The target is a response regulator from Alphaproteobacteria.

Target sequence: MTDVLSGRRILVVEDESLVAMLLETVLGDMGCDVVGPVSNIGDGLSAVAGEAALDAALLDVNVAGQEVFPIAEALQARGVPFVFSTGYGESGLPEHWRGHPTVQKPFTDTAIRDALMVAMDIRTA

Starting antibody Fv, with each chain numbered sequentially: VH: QVQLVQSGAEVKKPGASVKVSCKAFGYTSTSDLIHWVRQAPGQGLEWVGWIYLEQGWRRYAQKFQGRVTMTRDTSISTAYMELSRLRSDDTAVYYCAREAFDLGTNAFAYWGQGTMVTVSS VL: DIQMTQSPSSVSASVGDRVTIACQASQSISSRLNWYQQRPGKAPQLLIYKASSLQSGVPSRFSGSGSGTDFTLTINSLQPEDFATYYCQQDKSYTRTFGGGTKLEIK

Backbone model:
Amino acid sequence: MTDVLSGRRILVVEDESLVAMLLETVLGDMGCDVVGPVSNIGDGLSAVAGEAALDAALLDVNVAGQEVFPIAEALQARGVPFVFSTGYGESGLPEHWRGHPTVQKPFTDTAIRDALMVAMDIRTA
Amino acid sequence: QVQLVQSGAEVKKPGASVKVSCKAFGYTSTSDLIHWVRQAPGQGLEWVGWIYLEQGWRRYAQKFQGRVTMTRDTSISTAYMELSRLRSDDTAVYYCAREAFDLGTNAFAYWGQGTMVTVSS
Amino acid sequence: DIQMTQSPSSVSASVGDRVTIACQASQSISSRLNWYQQRPGKAPQLLIYKASSLQSGVPSRFSGSGSGTDFTLTINSLQPEDFATYYCQQDKSYTRTFGGGTKLEIK
């Protein structure tokens, strides 16, 4: 009944406006506060550096023709959990990111919730 | 009740690989994180990594990155840990463990019996 | 990684004694601290989770306290079965880390 993600602040890095709107809707229905969405690497890095409270992030692997991994490194350095979003599953990730929680497009609510809960190390009993 | 049963002891030469299995019984689901923890003779506990059975997501301790691979077979509720390029200081008991999510905690309430891996030249 | 420093590394005590074991985290872990008991030749067993919650079946002579960076395990009125090694462990981070252990020996 009560979503375990309710009240969590989630950074979304996604350059396709329709996908970003879908993610806002899905996360909003879970009770999350969406930070962004941001549509490029520079704005993503600024958000990771500037946001006082981030609970997690959802990162599209390819953002405006660039790979998202500098943002992933910044989040990791700050200790903020994150999830990758990709059309290719984990096979589209560099070796050292393989195995990281990942949601394959097209999204389901359940897949997004599961990945965030594992990344944040919170799960319902 | 949850029970974790591990594969038997292994003796290996330096440079080889070893693959240890951990089968879950009882009221477990594929939504479990299975952790691996090792203990060298006379030493403390050392976390190796975890695997999420349902999706195969995994995280390794930095020390083992590049040498450890964790996999699973959800059809038989089994997790695997493979350690490659073995050295004598990899001699240890390797435990699998499961979190106590039924208690609302990430603490390791359920442990396998351990698998002794001996690496000797 | 979050470093966990356990002290002392060993303690000699008698049945009936009170023993306190300390564990310090290199950064705040809130109350995300667990304690395990390991008897020789056995797998570890969970004693305390979330800093102070006793696992089912653990005698009330065991207690845990602390938050942030400083934690303690206290054993009141030691019994013969309590002579074992004790480990703290943080679960704040994905990458779990254990303390170095405290061996509790009969005096």

All structures and binding effects described here come from computation, not experiment.

The first candidate combines heavy S31I in CDR-H1 with heavy E99P in CDR-H3, and it is predicted to bind far worse than the starting design, which serves as the template. Heavy S31 only grazes target R123, whereas heavy E99 forms a salt bridge with it. Proline cannot supply that charge, but the candidate has no reliable pose, and this pair alone cannot show which replacement is responsible.

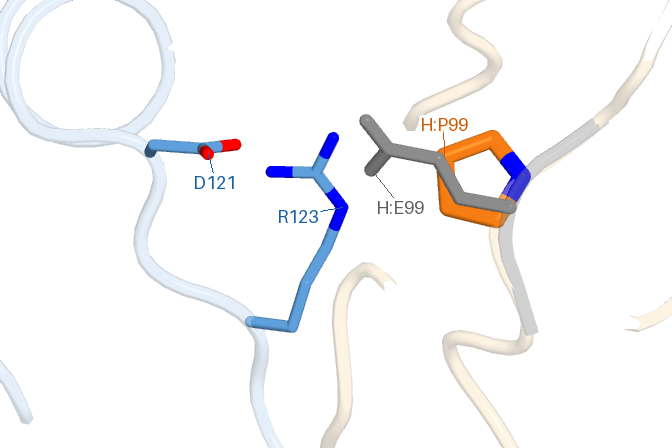
Heavy E99P is shown with target D121 and R123, with the old side chain in gray, the new one in orange and target residues in blue. The close-ups each come from a single predicted structure, whose polar contacts are dashed; a bond that most other predictions lack is treated as absent in the text.

Pairing heavy S31I with heavy D102P in CDR-H3 gives a predicted gain. Unlike the small serine, isoleucine rests against target D114, M117 and V118 on a helix, as well as R123 beyond it. Heavy position 102 gives up a faint contact with target A125, and heavy Y52 and E54 lose their contacts with target D114. Better hydrophobic packing is a plausible cause, although neither replacement is isolated. This candidate becomes the template.

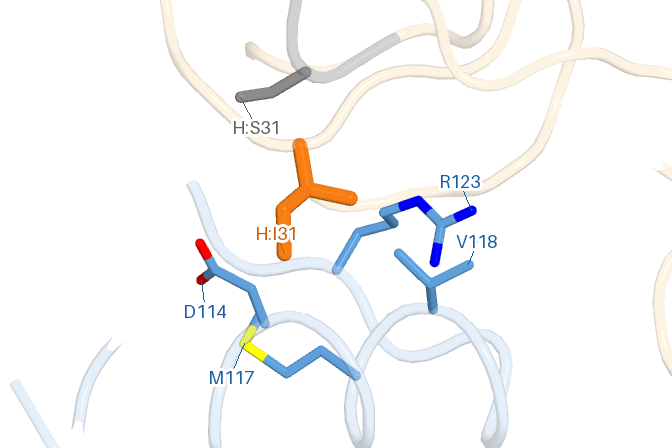
Heavy S31I is shown with target D114, M117, V118 and R123.

Light Y94N, in CDR-L3, is expected to enhance affinity. The tyrosine lies against target A119 and D121 and hydrogen-bonds to the A119 backbone. Asparagine instead bonds to target D121, while heavy N106 gains a hydrogen bond to that residue's backbone. A compact amide seems to suit this polar loop better than a bulky ring, and the replacement is carried forward.

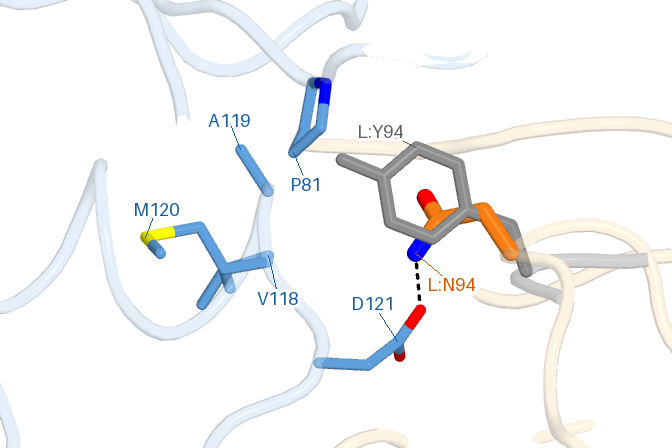
Light Y94N appears with target V118, A119, M120 and D121.

Heavy N106E, in CDR-H3, brings a large predicted loss. The asparagine hydrogen-bonds to both the side chain and the backbone of target D121. Glutamate keeps the packing against target R123 and adds a salt bridge to it, but it loses those hydrogen bonds and puts a negative charge beside D121. These costs probably outweigh the new ion pair, and the template keeps its asparagine.

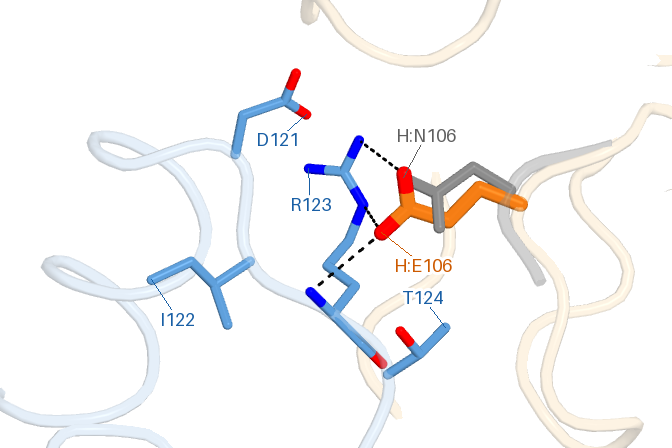
Heavy N106E is drawn near target D121 and R123, with the old binder laid onto the new pose.

Heavy E99P on its own is predicted to weaken binding severely, and it is set aside. The glutamate pairs with target R123 despite lying near the like charge of target D121, and with proline no dependable pose emerges. The missing salt bridge is a likely cause, though proline may also distort the loop. This replacement could by itself account for the first candidate's result.

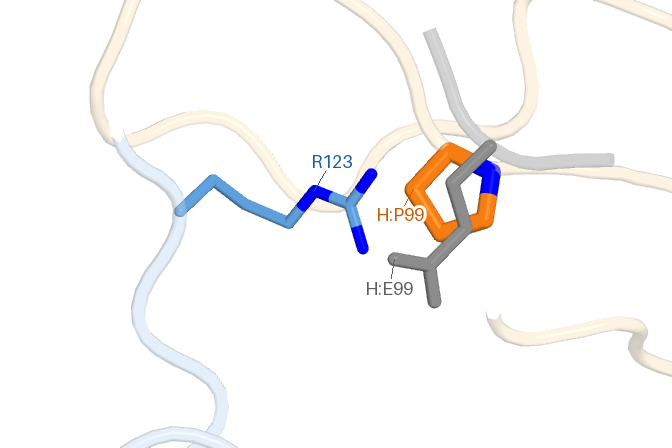
Heavy E99P is shown beside target R123.

With heavy F101G in CDR-H3, the antibody is predicted to bind better. Phenylalanine only brushes target T124, and glycine makes no lasting contact. Elsewhere, heavy E54 returns close to the like charge of target D114. These contacts do not explain the gain, but the glycine joins the template.

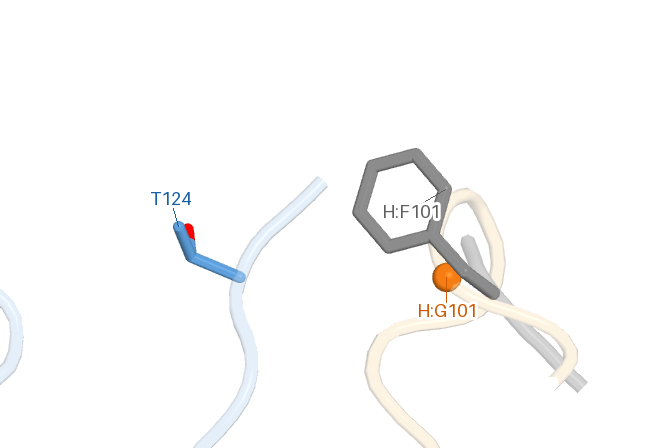
Heavy F101G appears beside target T124.

Heavy Y52I, in CDR-H2, is expected to reduce affinity sharply. Both side chains lie against target V118, so the visible differences are elsewhere. Heavy I31 leaves target R123, and the light N94 backbone loses a hydrogen bond to target D121, although light R32 gains a salt bridge to D121 and heavy E54 moves away from target D114. The flat ring may support the surrounding interface in a way that a branched side chain cannot. Tyrosine stays.

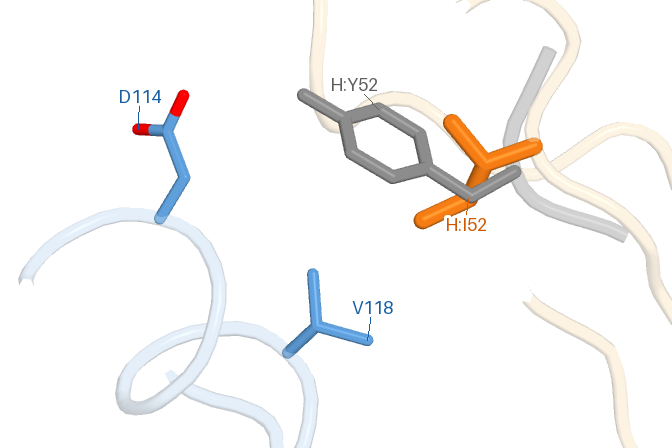
Heavy Y52I is shown with target D114 and V118.

The candidate carrying heavy W57A, also in CDR-H2, is predicted to bind much worse. Tryptophan spans target H100 and P101 in a loop and target D114, A115 and V118 in the helix. Alanine's methyl group cannot cover such a surface, which probably explains why the candidate cannot be placed on the target with confidence. The template is unchanged.

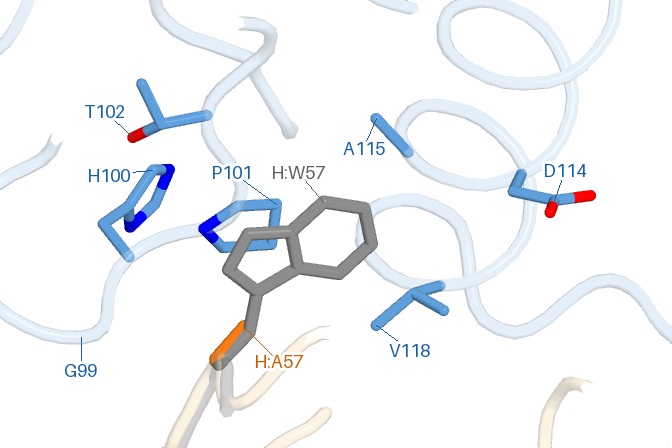
Heavy W57A is laid onto the earlier pose, near target H100, P101, D114, A115 and V118.

Together, heavy L33Y in CDR-H1 and heavy E99Y produce a large predicted loss. Heavy L33 has only glancing contact with target V118 and R123, whereas tyrosine there packs against V118 and bonds to its backbone. Heavy Y99 bonds to target D121 and lies against R123, but the salt bridge is gone. The pose shifts, adding backbone hydrogen bonds from CDR-H3 to target R123 while separating heavy I31 from target V118. The new contacts apparently fail to repay the lost ones, and neither replacement is kept.

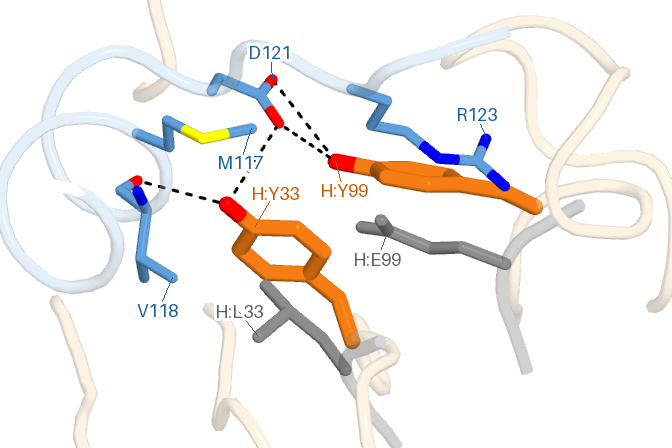
Heavy L33Y and E99Y appear with target M117, V118, D121 and R123.

At the same positions, heavy L33E with heavy E99Q is predicted to weaken binding. Neutral glutamine barely reaches target R123, and the new glutamate finds no steady partner. In the shifted pose, light S93 and N94 gain hydrogen bonds, but heavy I31 loses target R123 and heavy W57 loses target H100. An acid at heavy position 33 thus seems unable to substitute for one at 99, and the template stands.

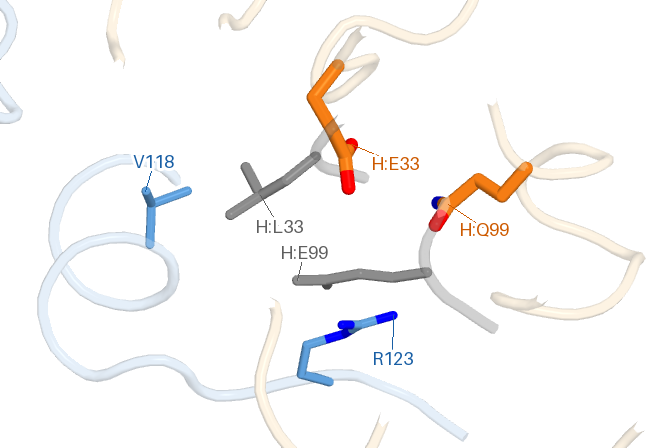
Heavy L33E and E99Q are shown with target V118 and R123.

Combining heavy W57R with light N94I is expected to reduce affinity greatly, and the pair is dropped. Arginine puts a flexible, charged side chain in place of the broad ring spanning the target's loop and helix. Isoleucine removes the amide from a residue that, in the template, hydrogen-bonds to target D121 and the V118 backbone. Either change could be costly, but no trustworthy pose is found and their effects cannot be separated.

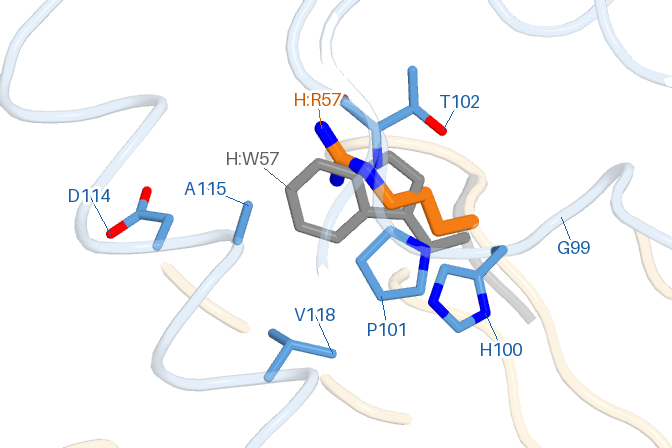
Heavy W57R is laid onto the earlier pose, beside target H100, P101, D114, A115 and V118.

Light R32H, in CDR-L1, leaves predicted binding about the same. Arginine donates a hydrogen bond to the backbone of target D121, while histidine has no persistent contact. Like charges draw together at heavy E99 and target D121 but part at heavy E54 and target D114. The arginine's bond appears dispensable, though with no gain the template retains it.

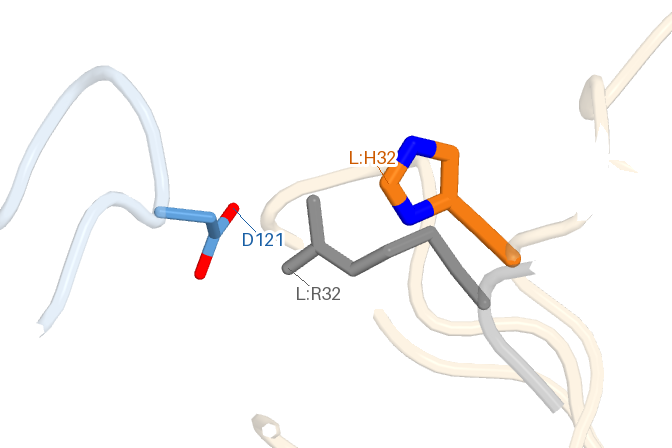
Light R32H is drawn beside target D121.

Heavy P102D, which restores the original aspartate, and light S93H in CDR-L3 are together predicted to strengthen binding. Aspartate regains a faint contact with target A125 that proline lacks, and histidine, like serine, only skims target D121. Heavy E54 leaves the like charge of target D114, while heavy E99 approaches that of D121. These small changes offer no clear explanation, and neither replacement can be credited alone. Both enter the template.

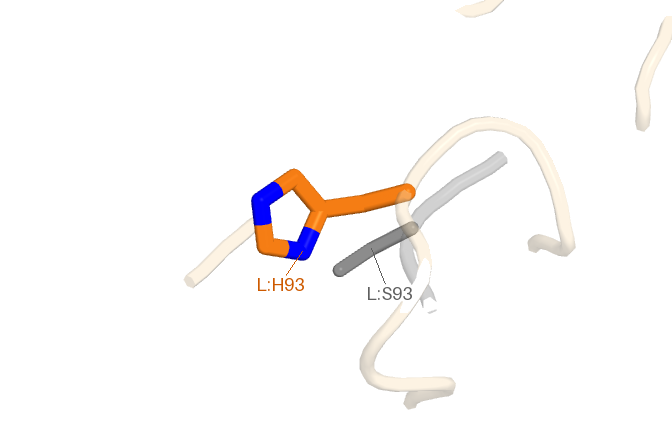
Light S93H is shown with no target residue close enough to be drawn.

A candidate with heavy E99F and heavy L103S, both in CDR-H3, is predicted to bind far worse and is not retained. Phenylalanine cannot form the salt bridge to target R123, while serine replaces a leucine that scarcely meets target A125. No reliable pose is available, but the other results at heavy position 99 make the lost glutamate the likelier cause.

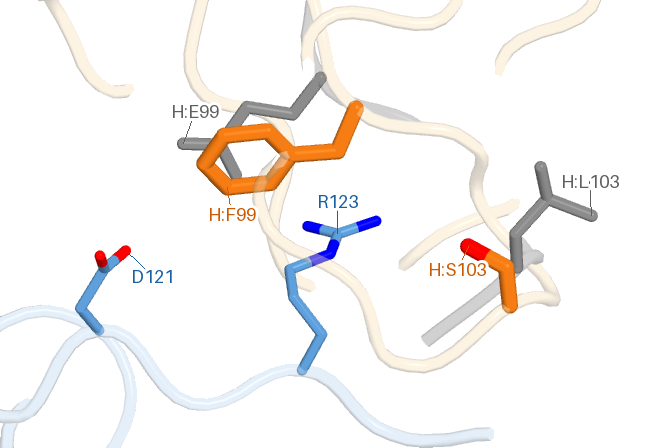
Heavy E99F and L103S appear with target D121 and R123.

Heavy E99Y with heavy N106R gives a steep predicted loss. In the template, the glutamate pairs with target R123, and the asparagine nestles against target D121 and R123. Removing the acid while adding a long, positive side chain may crowd and repel the target's arginine, although there is no convincing pose to confirm this. Neither replacement is adopted.

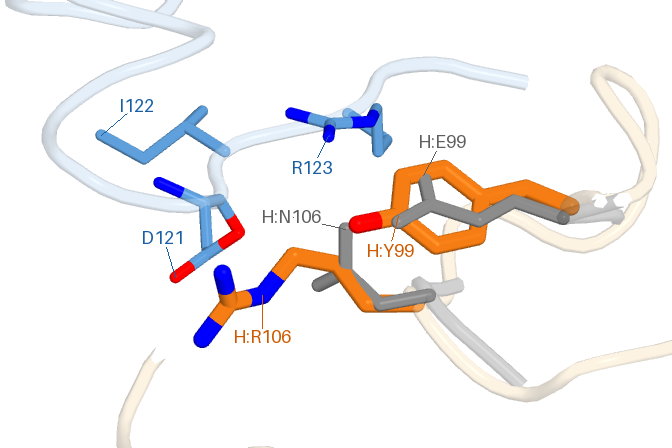
Heavy N106R and E99Y are laid onto the earlier pose, near target D121, I122 and R123.

Heavy T105N in CDR-H3, combined with light N94Y, is predicted to weaken binding markedly. Heavy position 105 loses only a marginal contact with target R123. Light position 94 trades its hydrogen bonds to target V118 and D121 for glancing contacts, and new bonds from heavy Y52 and W57 apparently do not compensate. This agrees with the earlier preference for light N94, though heavy T105N may contribute. The template stays as it is.

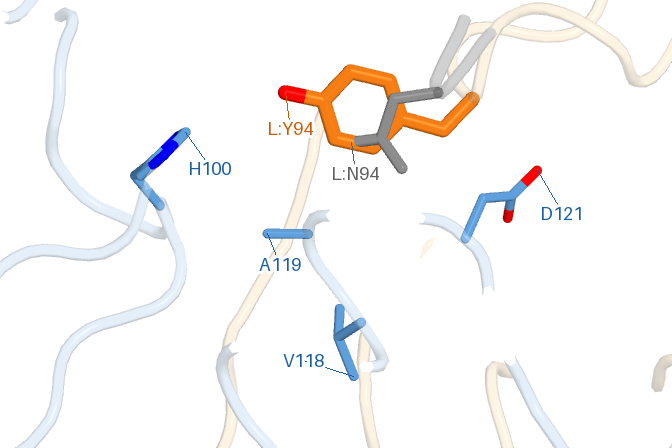
Light N94Y is shown with target H100, V118, A119 and D121.

The best design overall carries heavy S31I and F101G with light S93H and Y94N, and it is predicted to bind far better than the starting antibody, with a confidently modelled interface.

Final sequence: VH: QVQLVQSGAEVKKPGASVKVSCKAFGYTSTIDLIHWVRQAPGQGLEWVGWIYLEQGWRRYAQKFQGRVTMTRDTSISTAYMELSRLRSDDTAVYYCAREAGDLGTNAFAYWGQGTMVTVSS VL: DIQMTQSPSSVSASVGDRVTIACQASQSISSRLNWYQQRPGKAPQLLIYKASSLQSGVPSRFSGSGSGTDFTLTINSLQPEDFATYYCQQDKHNTRTFGGGTKLEIK

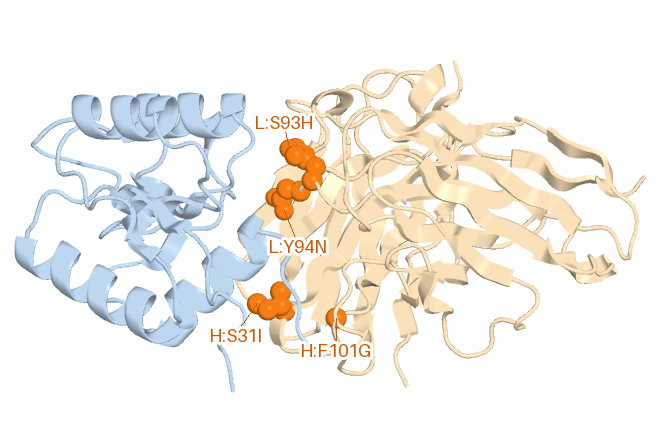
The final complex shows the target in pale blue and the binder in pale orange, with side chains that differ from the start as orange spheres.

The predictions favor a binder that covers the target helix around V118 with hydrophobic side chains and meets the loop at target D121 and R123 with well-placed polar ones. On the helix, this means isoleucine at heavy 31 and aromatic rings at heavy W50, Y52 and W57, the last also reaching target H100 and P101. Beside them, heavy R58 pairs with target E90 and bonds to the backbone of target G99. At the charged loop, the favored arrangement has heavy E99 facing target R123, light R96 facing target D121, and compact, neutral asparagines at heavy 106 and light 94. Heavy 101 needs no side chain, and light 32 tolerates histidine. The predictions argue against removing the rings at heavy 52 or 57, placing a charge at heavy 106, or giving up the glutamate at heavy 99, even when the replacement makes new contacts of its own.